Target, a DUF1672 domain-containing protein: MENDHQGTSSTKKEQEKQYENNFISVQKYTGQGYSLDGGEENDKIAEAHRAEVVKAAEQFFLKKYKTKVKVHNLVGNRDGVTVFVESVGEPHFYTYAVVPIEQDKIVGSETFSQEDQVEGAIRSGIYAMIYANEIHNLDDYLKQITSKYPVVGKTSAAVANVGGNDYSTPYYYITILDTAINVDVVKIYLKHPEWTKDDWQKRLLKATLDPEQVWITIQLYMKESDRKPDRALFNEVVSDVEVMKSLPPGAYSILLHDNRIGKDSATGSKTNSLERGDPDEIIKR

Starting design, a 64-residue minibinder: MSLEEEMLKKYGIDPEKFGLYFDSAHGVWKTAPPSRKSLSPELFEMFELLKKANFELKRERRKR

In silico complex, binder last:
């Protein structure tokens, strides 16, 4: 850049190349390039010992949370490897745990999760079992919109490989705060990991839900690589959600991004993104 | 200084020290997955304070 003539094409070409290096079509993104601080060496060590890492994570979830999981992705960090997982069956959710690596050795017995991370994921999966009919209605709507308009969600692989975002589909994820339901759902789950939708619906028949503590985040992307987010399309989705009945109870945030997603962050949010969210979420009761 | 940043300061939370980023969709501060396995009183206390800060922040943002 020493020869940069204020506003020259060479500087702009380099900035565009950095953008192209970091951003990719959401339709092609599967988690590649996602990274955590200081993780380059532990990426290599974890892949060299993948079977041991996978076993440690599976044992951690089964022992502590009575949950069988499928391991999707390993991302090294400064002190070990973050392991992204999906629960097998119901309650359905995505989450993660950390398997420590010390002096190039996998320390599987010290696998840990952040406070409330796995518990929140479990709550979201159980919420989806309780409100399965309303979830179906939301899924049908999003199928209709993505058929009618040139918009898409994330790939299923990206959902599985990065983020660890609780109950998720390509189009949305659900966050359940620990006080959203006035019953300790995780404690019950640990006693009854085999409960079905009917069991949960009966147990929580008289429980109360605070929909402002249930966050439902809908994220859509323009399908065409050179389109800016379409304001009219965005406004229609917002209006539809505002008037629809029989949706899952919660606080809805709606985003429409262009086609590109950031590889290193797994987020589509940019200055041109359209957003209806906090403090003006759409509340469904 | 933004309301979001002021709320962290009210609770004594340094967002750069803990790698926090603001999630505008929900109006809350979040962190990436932890890179350190050891439990420390400071990390545990930070998560408890962050929960309180986010709860108050969300209420204050709704008043607008």
């Amino acid at each position: 850049m020493e020869n940069d003539h204020q506003g020259t094409s060479s500087t702009k070409k380099e900035q565009e190349k950095q953008y192209e290096n970091n951003f990719i079509s959401v339709q092609k993104y599967t988690g590649q390039g996602y990274s955590l601080d200081g993780g380059e060496e532990n990426d290599k060590i974890a892949e060299a010992h993948r079977a041991e890492v996978v076993k440690a994570a599976e044992q951690f979830f089964l022992k502590k949370y009575k949950t069988k999981v499928k391991v999707h992705n390993l991302v090294g960090n400064r002190d070990g490897v973050t392991v992204f997982v999906e629960s097998v069956g119901e309650p359905h959710f995505y989450t993660y745990a950390v398997v420590p690596i010390e002096q190039d050795k996998i320390v599987g017995s010290e696998t840990f999760s952040q406070e409330d991370q796995v518990e929140g994921a479990i709550r979201s999966g159980i919420y989806a079992m309780i409100y399965a009919n309303e979830i179906h209605n939301l899924d049908d709507y999003l199928k209709q919109i993505t058929s009618k308009y040139p918009v898409v969600g994330k790939t299923s692989a990206a959902v599985a490989n990065v983020g660890g975002n609780d109950y998720s589909t390509p189009y949305y994820y659900i966050t359940i705060l620990d006080t959203a339901i006035n019953v300790d759902v995780v404690k019950i789950y640990l006693k009854h990991p085999e409960w079905t939708k009917d069991d949960w619906q009966k147990r929580l028949l008289k429980a109360t839900l605070d929909p402002e503590q249930v966050w439902i985040t809908i994220q859509l992307y323009m399908k065409e690589s050179d389109r800016k987010p379409d304001r009219a399309l965005f406004n229609e989705v917002v209006s539809d959600v505002e008037v629809m009945k029989s949706l899952p109870p919660g606080a809805y945030s709606i985003l429409l991004h262009d086609n590109r997603i950031g590889k290193d962050s797994a987020t589509g949010s940019k200055t041109n993104s359209l957003e209806r969210g906090d403090p003006d979420e759409i509340i469904k009761r | 200084m933004s309301l979001e940043e002021e709320m962290l300061k009210k609770y004594g939370i340094d967002p750069e020290k803990f790698g926090l980023y603001f999630d505008s969709a929900h109006g809350v501060w979040k962190t990436a997955p932890p890179s350190r396995k050891s439990l420390s009183p400071e990390l545990f206390e930070m998560f408890e304070l962050l929960k309180k800060a986010n709860f108050e922040l969300k209420r204050e943002r709704r008043k607008r």

The target site consists of strands bearing Tyr96 and Trp215, bordered by loops rich in acidic residues. The binder meets it mainly through loops and its second helix. All structures and affinity outcomes here are computed predictions, with no measurements behind them.

## Mutant 1

Lys37→Tyr alters a loop residue salt-bridged to target Glu102 and Glu110, while Lys58→Asn and Arg61→Lys alter helix residues paired with target Asp278. The mutant scores below the starting design and is dropped. It cannot be placed reliably on the target, but losing two positive charges beside acidic loops is a plausible cause.

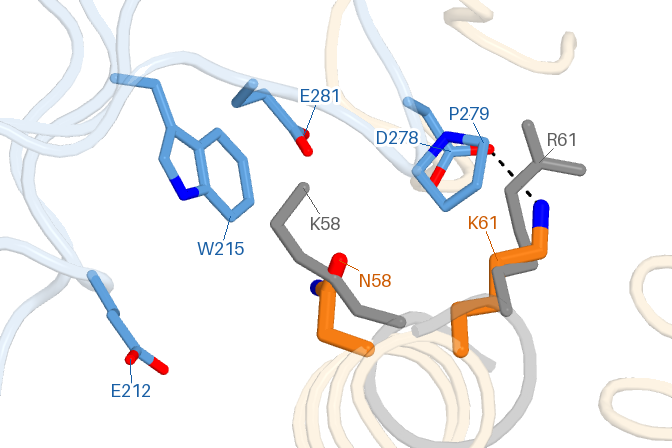
Arg61→Lys and Lys58→Asn near target Trp215, Asp278 and Glu281, with old side chains gray, new ones orange and target residues blue. Only one of the repeated predictions is pictured each time, with dashes for its possible hydrogen bonds; only those that persist from model to model count as bonds in the text.

## Mutant 2

Pro33→Met replaces a loop proline resting against target Thr82 and Tyr96. This is expected to enhance affinity and is carried forward. The binder shifts, Met33 only grazes the target, and binder Lys51 loses its salt bridge to target Asp178. These contacts do not explain the gain, though a freer loop may contribute.

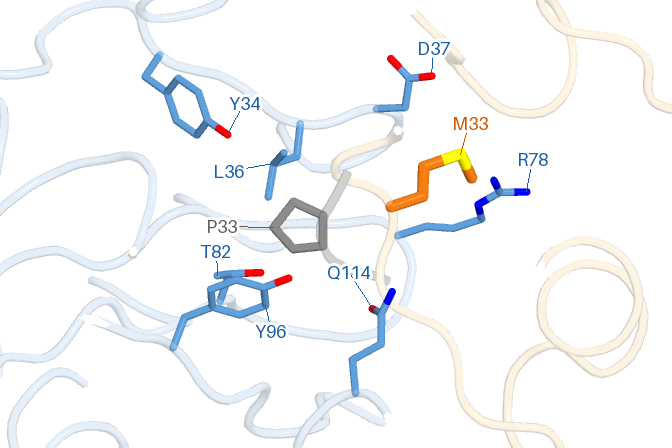
Pro33→Met among target Leu36, Thr82, Tyr96 and Gln114.

## Mutant 3

Arg36→Met removes a loop arginine that lies against target Phe112 and holds target Glu110 through a salt bridge and a hydrogen bond. The result scores far below the best design so far. No dependable pose emerges; methionine keeps a long side chain but presumably cannot replace the charged tip.

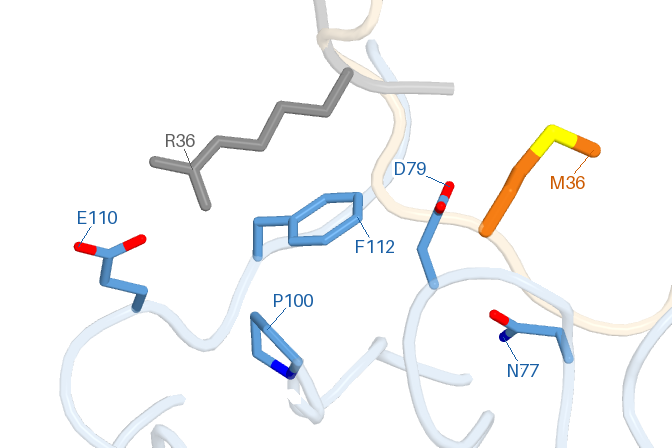
Arg36→Met overlaid on the earlier pose, near target Glu110 and Phe112.

## Mutant 4

Thr31→Pro changes a loop residue with no lasting target contact. The mutation is expected to reduce affinity, so threonine stays. Pro31 brushes target Gln114, and packing rearranges around binder His26, Met33 and Pro34, suggesting that the rigid ring distorts the surrounding backbone.

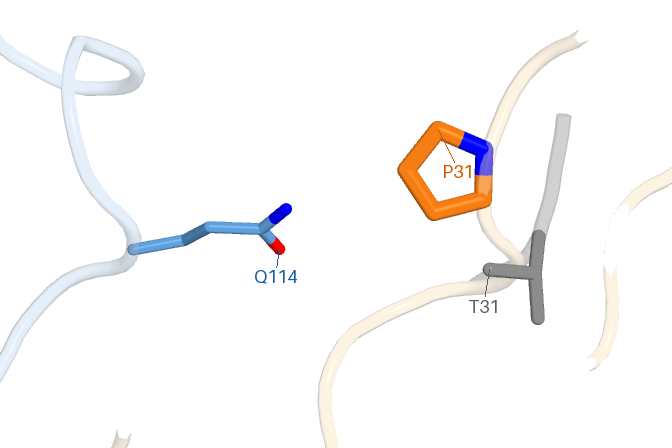
Thr31→Pro beside target Gln114.

## Mutant 5

Val28→Leu, Ser35→Thr and Phe47→Ile come together. The strand valine sits against target Trp215, the helix phenylalanine against target Gln114, and the loop serine makes only light contact. Predicted affinity falls sharply, and the mutant is dropped. Its placement is uncertain; altered side-chain shapes may spoil the fit, but no single mutation can be blamed.

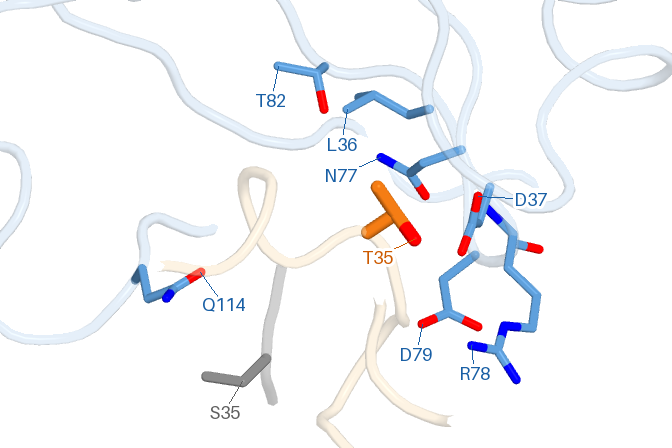
Ser35→Thr overlaid on the earlier pose, near target Asn77, Asp79 and Gln114.

## Mutant 6

Ser24→His and Ala25→Arg alter a loop hydrogen-bonded to target Ser253, Glu275 and Asp278, while Lys51→His replaces a helix residue salt-bridged to target Glu115. The combination scores far below the best design so far. Without a trustworthy pose, crowding by the arginine and loss of the salt bridge are only possible explanations.

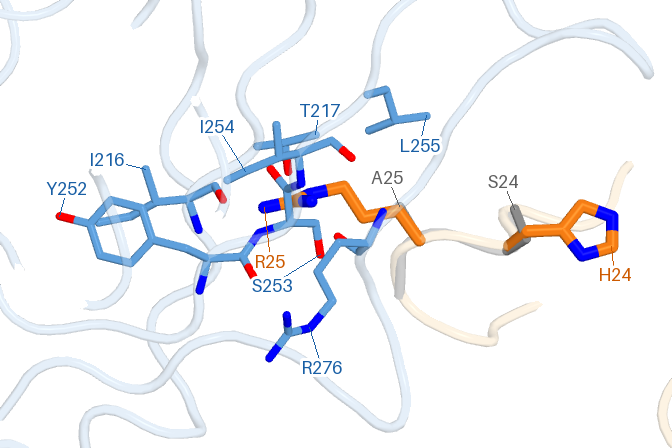
Ala25→Arg and Ser24→His overlaid on the earlier pose, near target Thr217, Ser253 and Leu255.

## Mutant 7

Ala25→Ile accompanies Lys58→Arg and Arg59→Lys. The alanine bonds through its backbone, Lys58 contacts target Trp215, Asp278 and Glu281, and Arg59 has no stable target partner. The mutant scores above the best design so far, and all three mutations are kept.

Ile25 adds hydrophobic contact with target Leu255 and retains the backbone bond to target Asp278. Arg58 preserves the lysine's contacts and adds a hydrogen bond to the backbone of target Glu212, while Lys59 remains unengaged. Either addition could help; this mutant does not separate them.

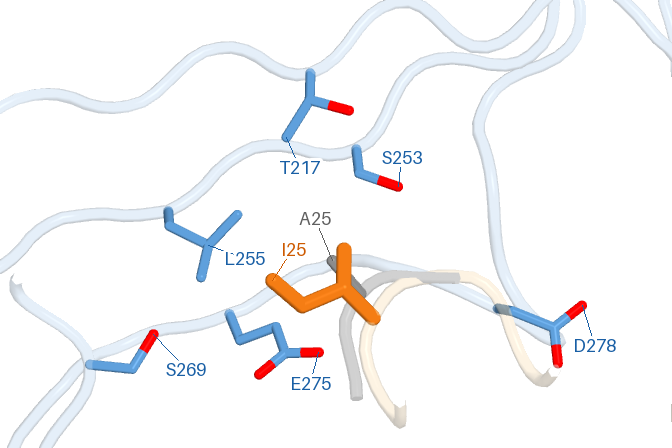
Ala25→Ile near target Ser253, Leu255 and Asp278.

## Mutant 8

Leu43→Phe enlarges a second-helix residue that makes no consistent target contact. It is expected to enhance affinity greatly and is carried forward. Phe43 lies against target Gln114, which also gains a hydrogen bond from binder Thr31, and binder Met33 settles onto target Leu36 and Phe84. The ring probably fills a gap and helps seat the loop.

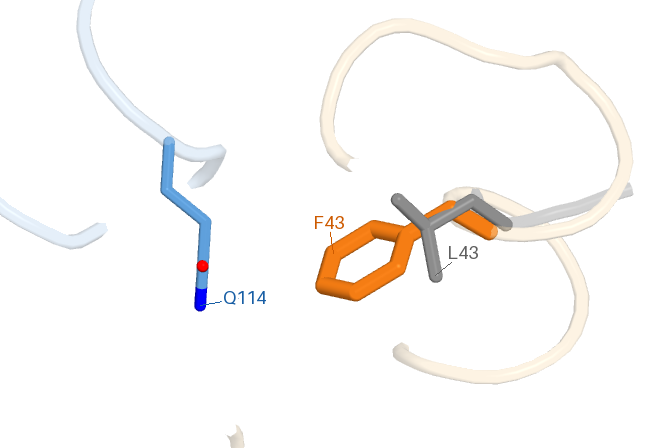
Leu43→Phe beside target Gln114.

## Mutant 9

Arg36→Gly deletes a side chain that now lies along target Asp79, Pro100 and Phe112 and pairs with target Glu102 and Glu110. The mutant scores below the best design so far. Gly36 keeps only a backbone hydrogen bond to target Asp79. As with methionine, the result suggests that this position needs both reach and positive charge.

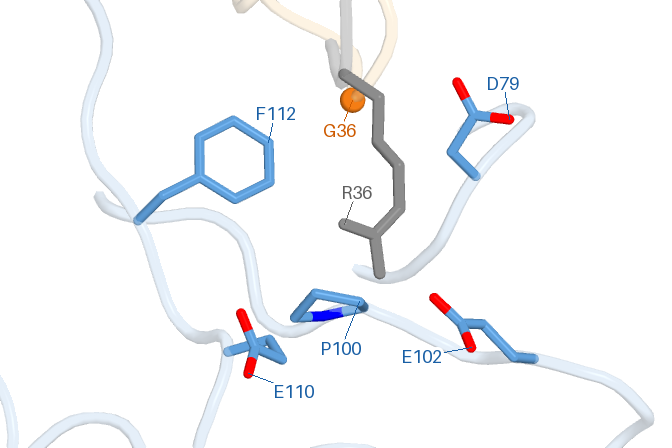
Arg36→Gly near target Asp79, Glu102, Glu110 and Phe112.

## Mutant 10

Ile25→Ala trims the side chain touching target Leu255. This is expected to reduce affinity, and isoleucine is retained. Ala25 regains a backbone hydrogen bond to target Ser253 but loses the hydrophobic contact. Made alone, the reversal shows that isoleucine contributes, probably through that packing.

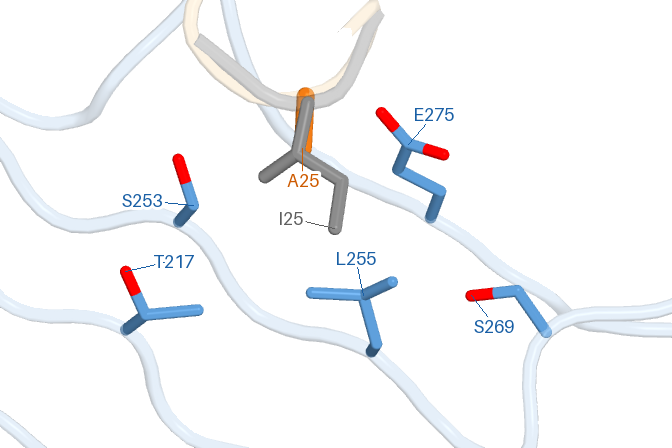
Ile25→Ala near target Ser253, Leu255 and Glu275.

## Mutant 11

Ser24→His replaces a loop serine that now only skims target Glu275 and Asp278. Predicted affinity is essentially unchanged, and serine stays. His24 forms a hydrogen bond to target Glu275, perhaps only repaying the cost of displacing water. This tolerance points toward the other mutations in mutant 6, although the background differs.

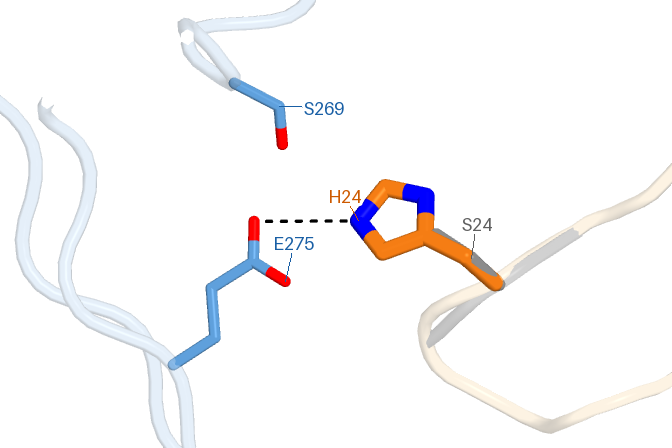
Ser24→His near target Ser269 and Glu275.

## Mutant 12

Thr31→Ser, Ser35→Met and Arg61→Asn change, respectively, a hydrogen-bond partner of target Gln114, a lightly engaged loop residue and a salt-bridge partner of target Asp278. Together they score below the best design so far. Ser31 keeps the hydrogen bond and Met35 remains peripheral, but Asn61 cannot form the salt bridge. That loss is the likeliest cause, though it is not tested alone.

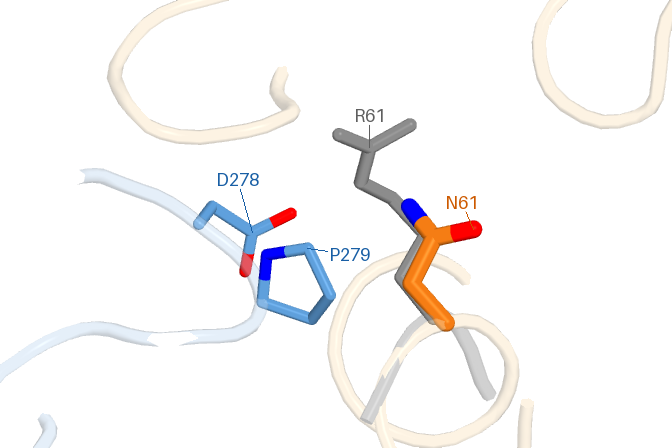
Arg61→Asn beside target Asp278 and Pro279.

## Mutant 13

Ile25→Ala, Arg36→Phe and Arg58→Lys replace residues whose target partners include Leu255, Glu110 and Glu212, respectively. The set is expected to reduce affinity greatly and is dropped. Ala25 loses its packing, Phe36 makes only glancing contacts, and Lys58 keeps its salt bridges but no longer bonds to the target backbone. Binder Phe43 also leaves target Gln114. The decline exceeds that of Ile25→Ala alone, implicating one or both arginine replacements.

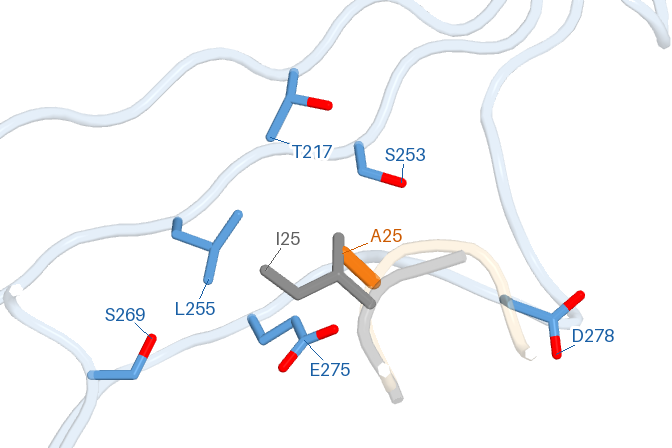
Ile25→Ala near target Ser253, Leu255, Glu275 and Asp278.

## Mutant 14

Phe55→Val shrinks a second-helix residue in faint contact with target Gln213. The mutant scores about level with the best design so far and is not adopted. Val55 has no persistent target contact, suggesting that this position contributes little.

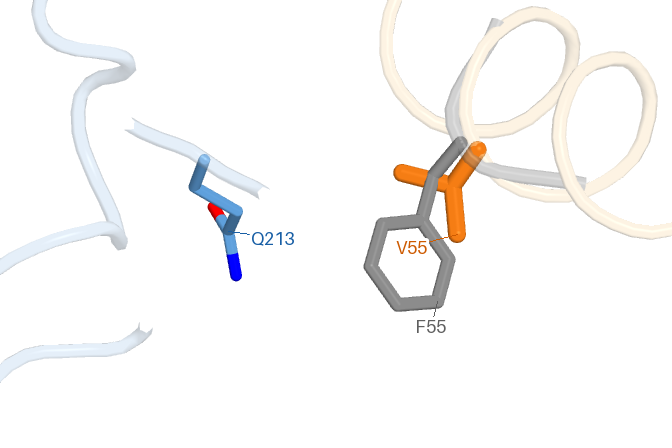
Phe55→Val near target Gln213.

## Overall result

The best design is mutant 8, which scores far above the start and carries Ala25→Ile, Pro33→Met, Leu43→Phe, Lys58→Arg and Arg59→Lys.

Final sequence: MSLEEEMLKKYGIDPEKFGLYFDSIHGVWKTAMPSRKSLSPEFFEMFELLKKANFELRKERRKR

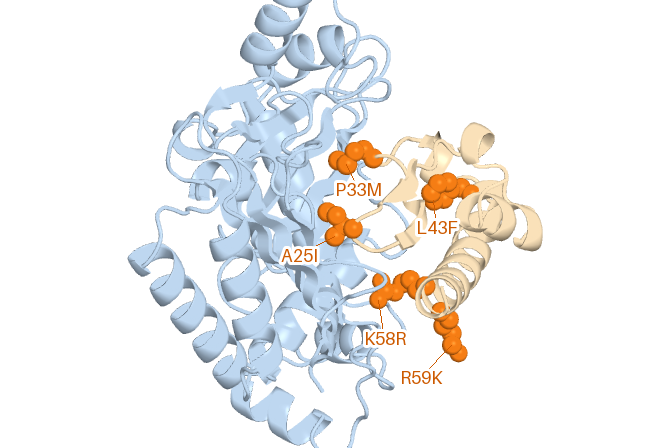
The final complex, with the target pale blue, the binder pale orange and side chains that differ from the start as orange spheres.

The predictions favor long, positively charged side chains facing the target's acidic loops. The evidence is clearest for binder Arg36, beside target Glu102 and Glu110. Binder Arg58 and Arg61, paired with target Asp278, are supported only by combined mutations.

They also favor hydrophobic packing: binder Ile25 on target Leu255, an aromatic ring at binder position 43 against target Gln114, and a flexible methionine at binder position 33 on target Leu36, Phe84 and Tyr96. Binder His26, Val28 and Phe47 add further packing but are not tested individually.

Binder positions 24 and 55 tolerate the single mutations tried, without gain. The changes to avoid, on these predictions, are neutralizing the salt-bridging residues, shrinking Ile25 and placing proline at position 31.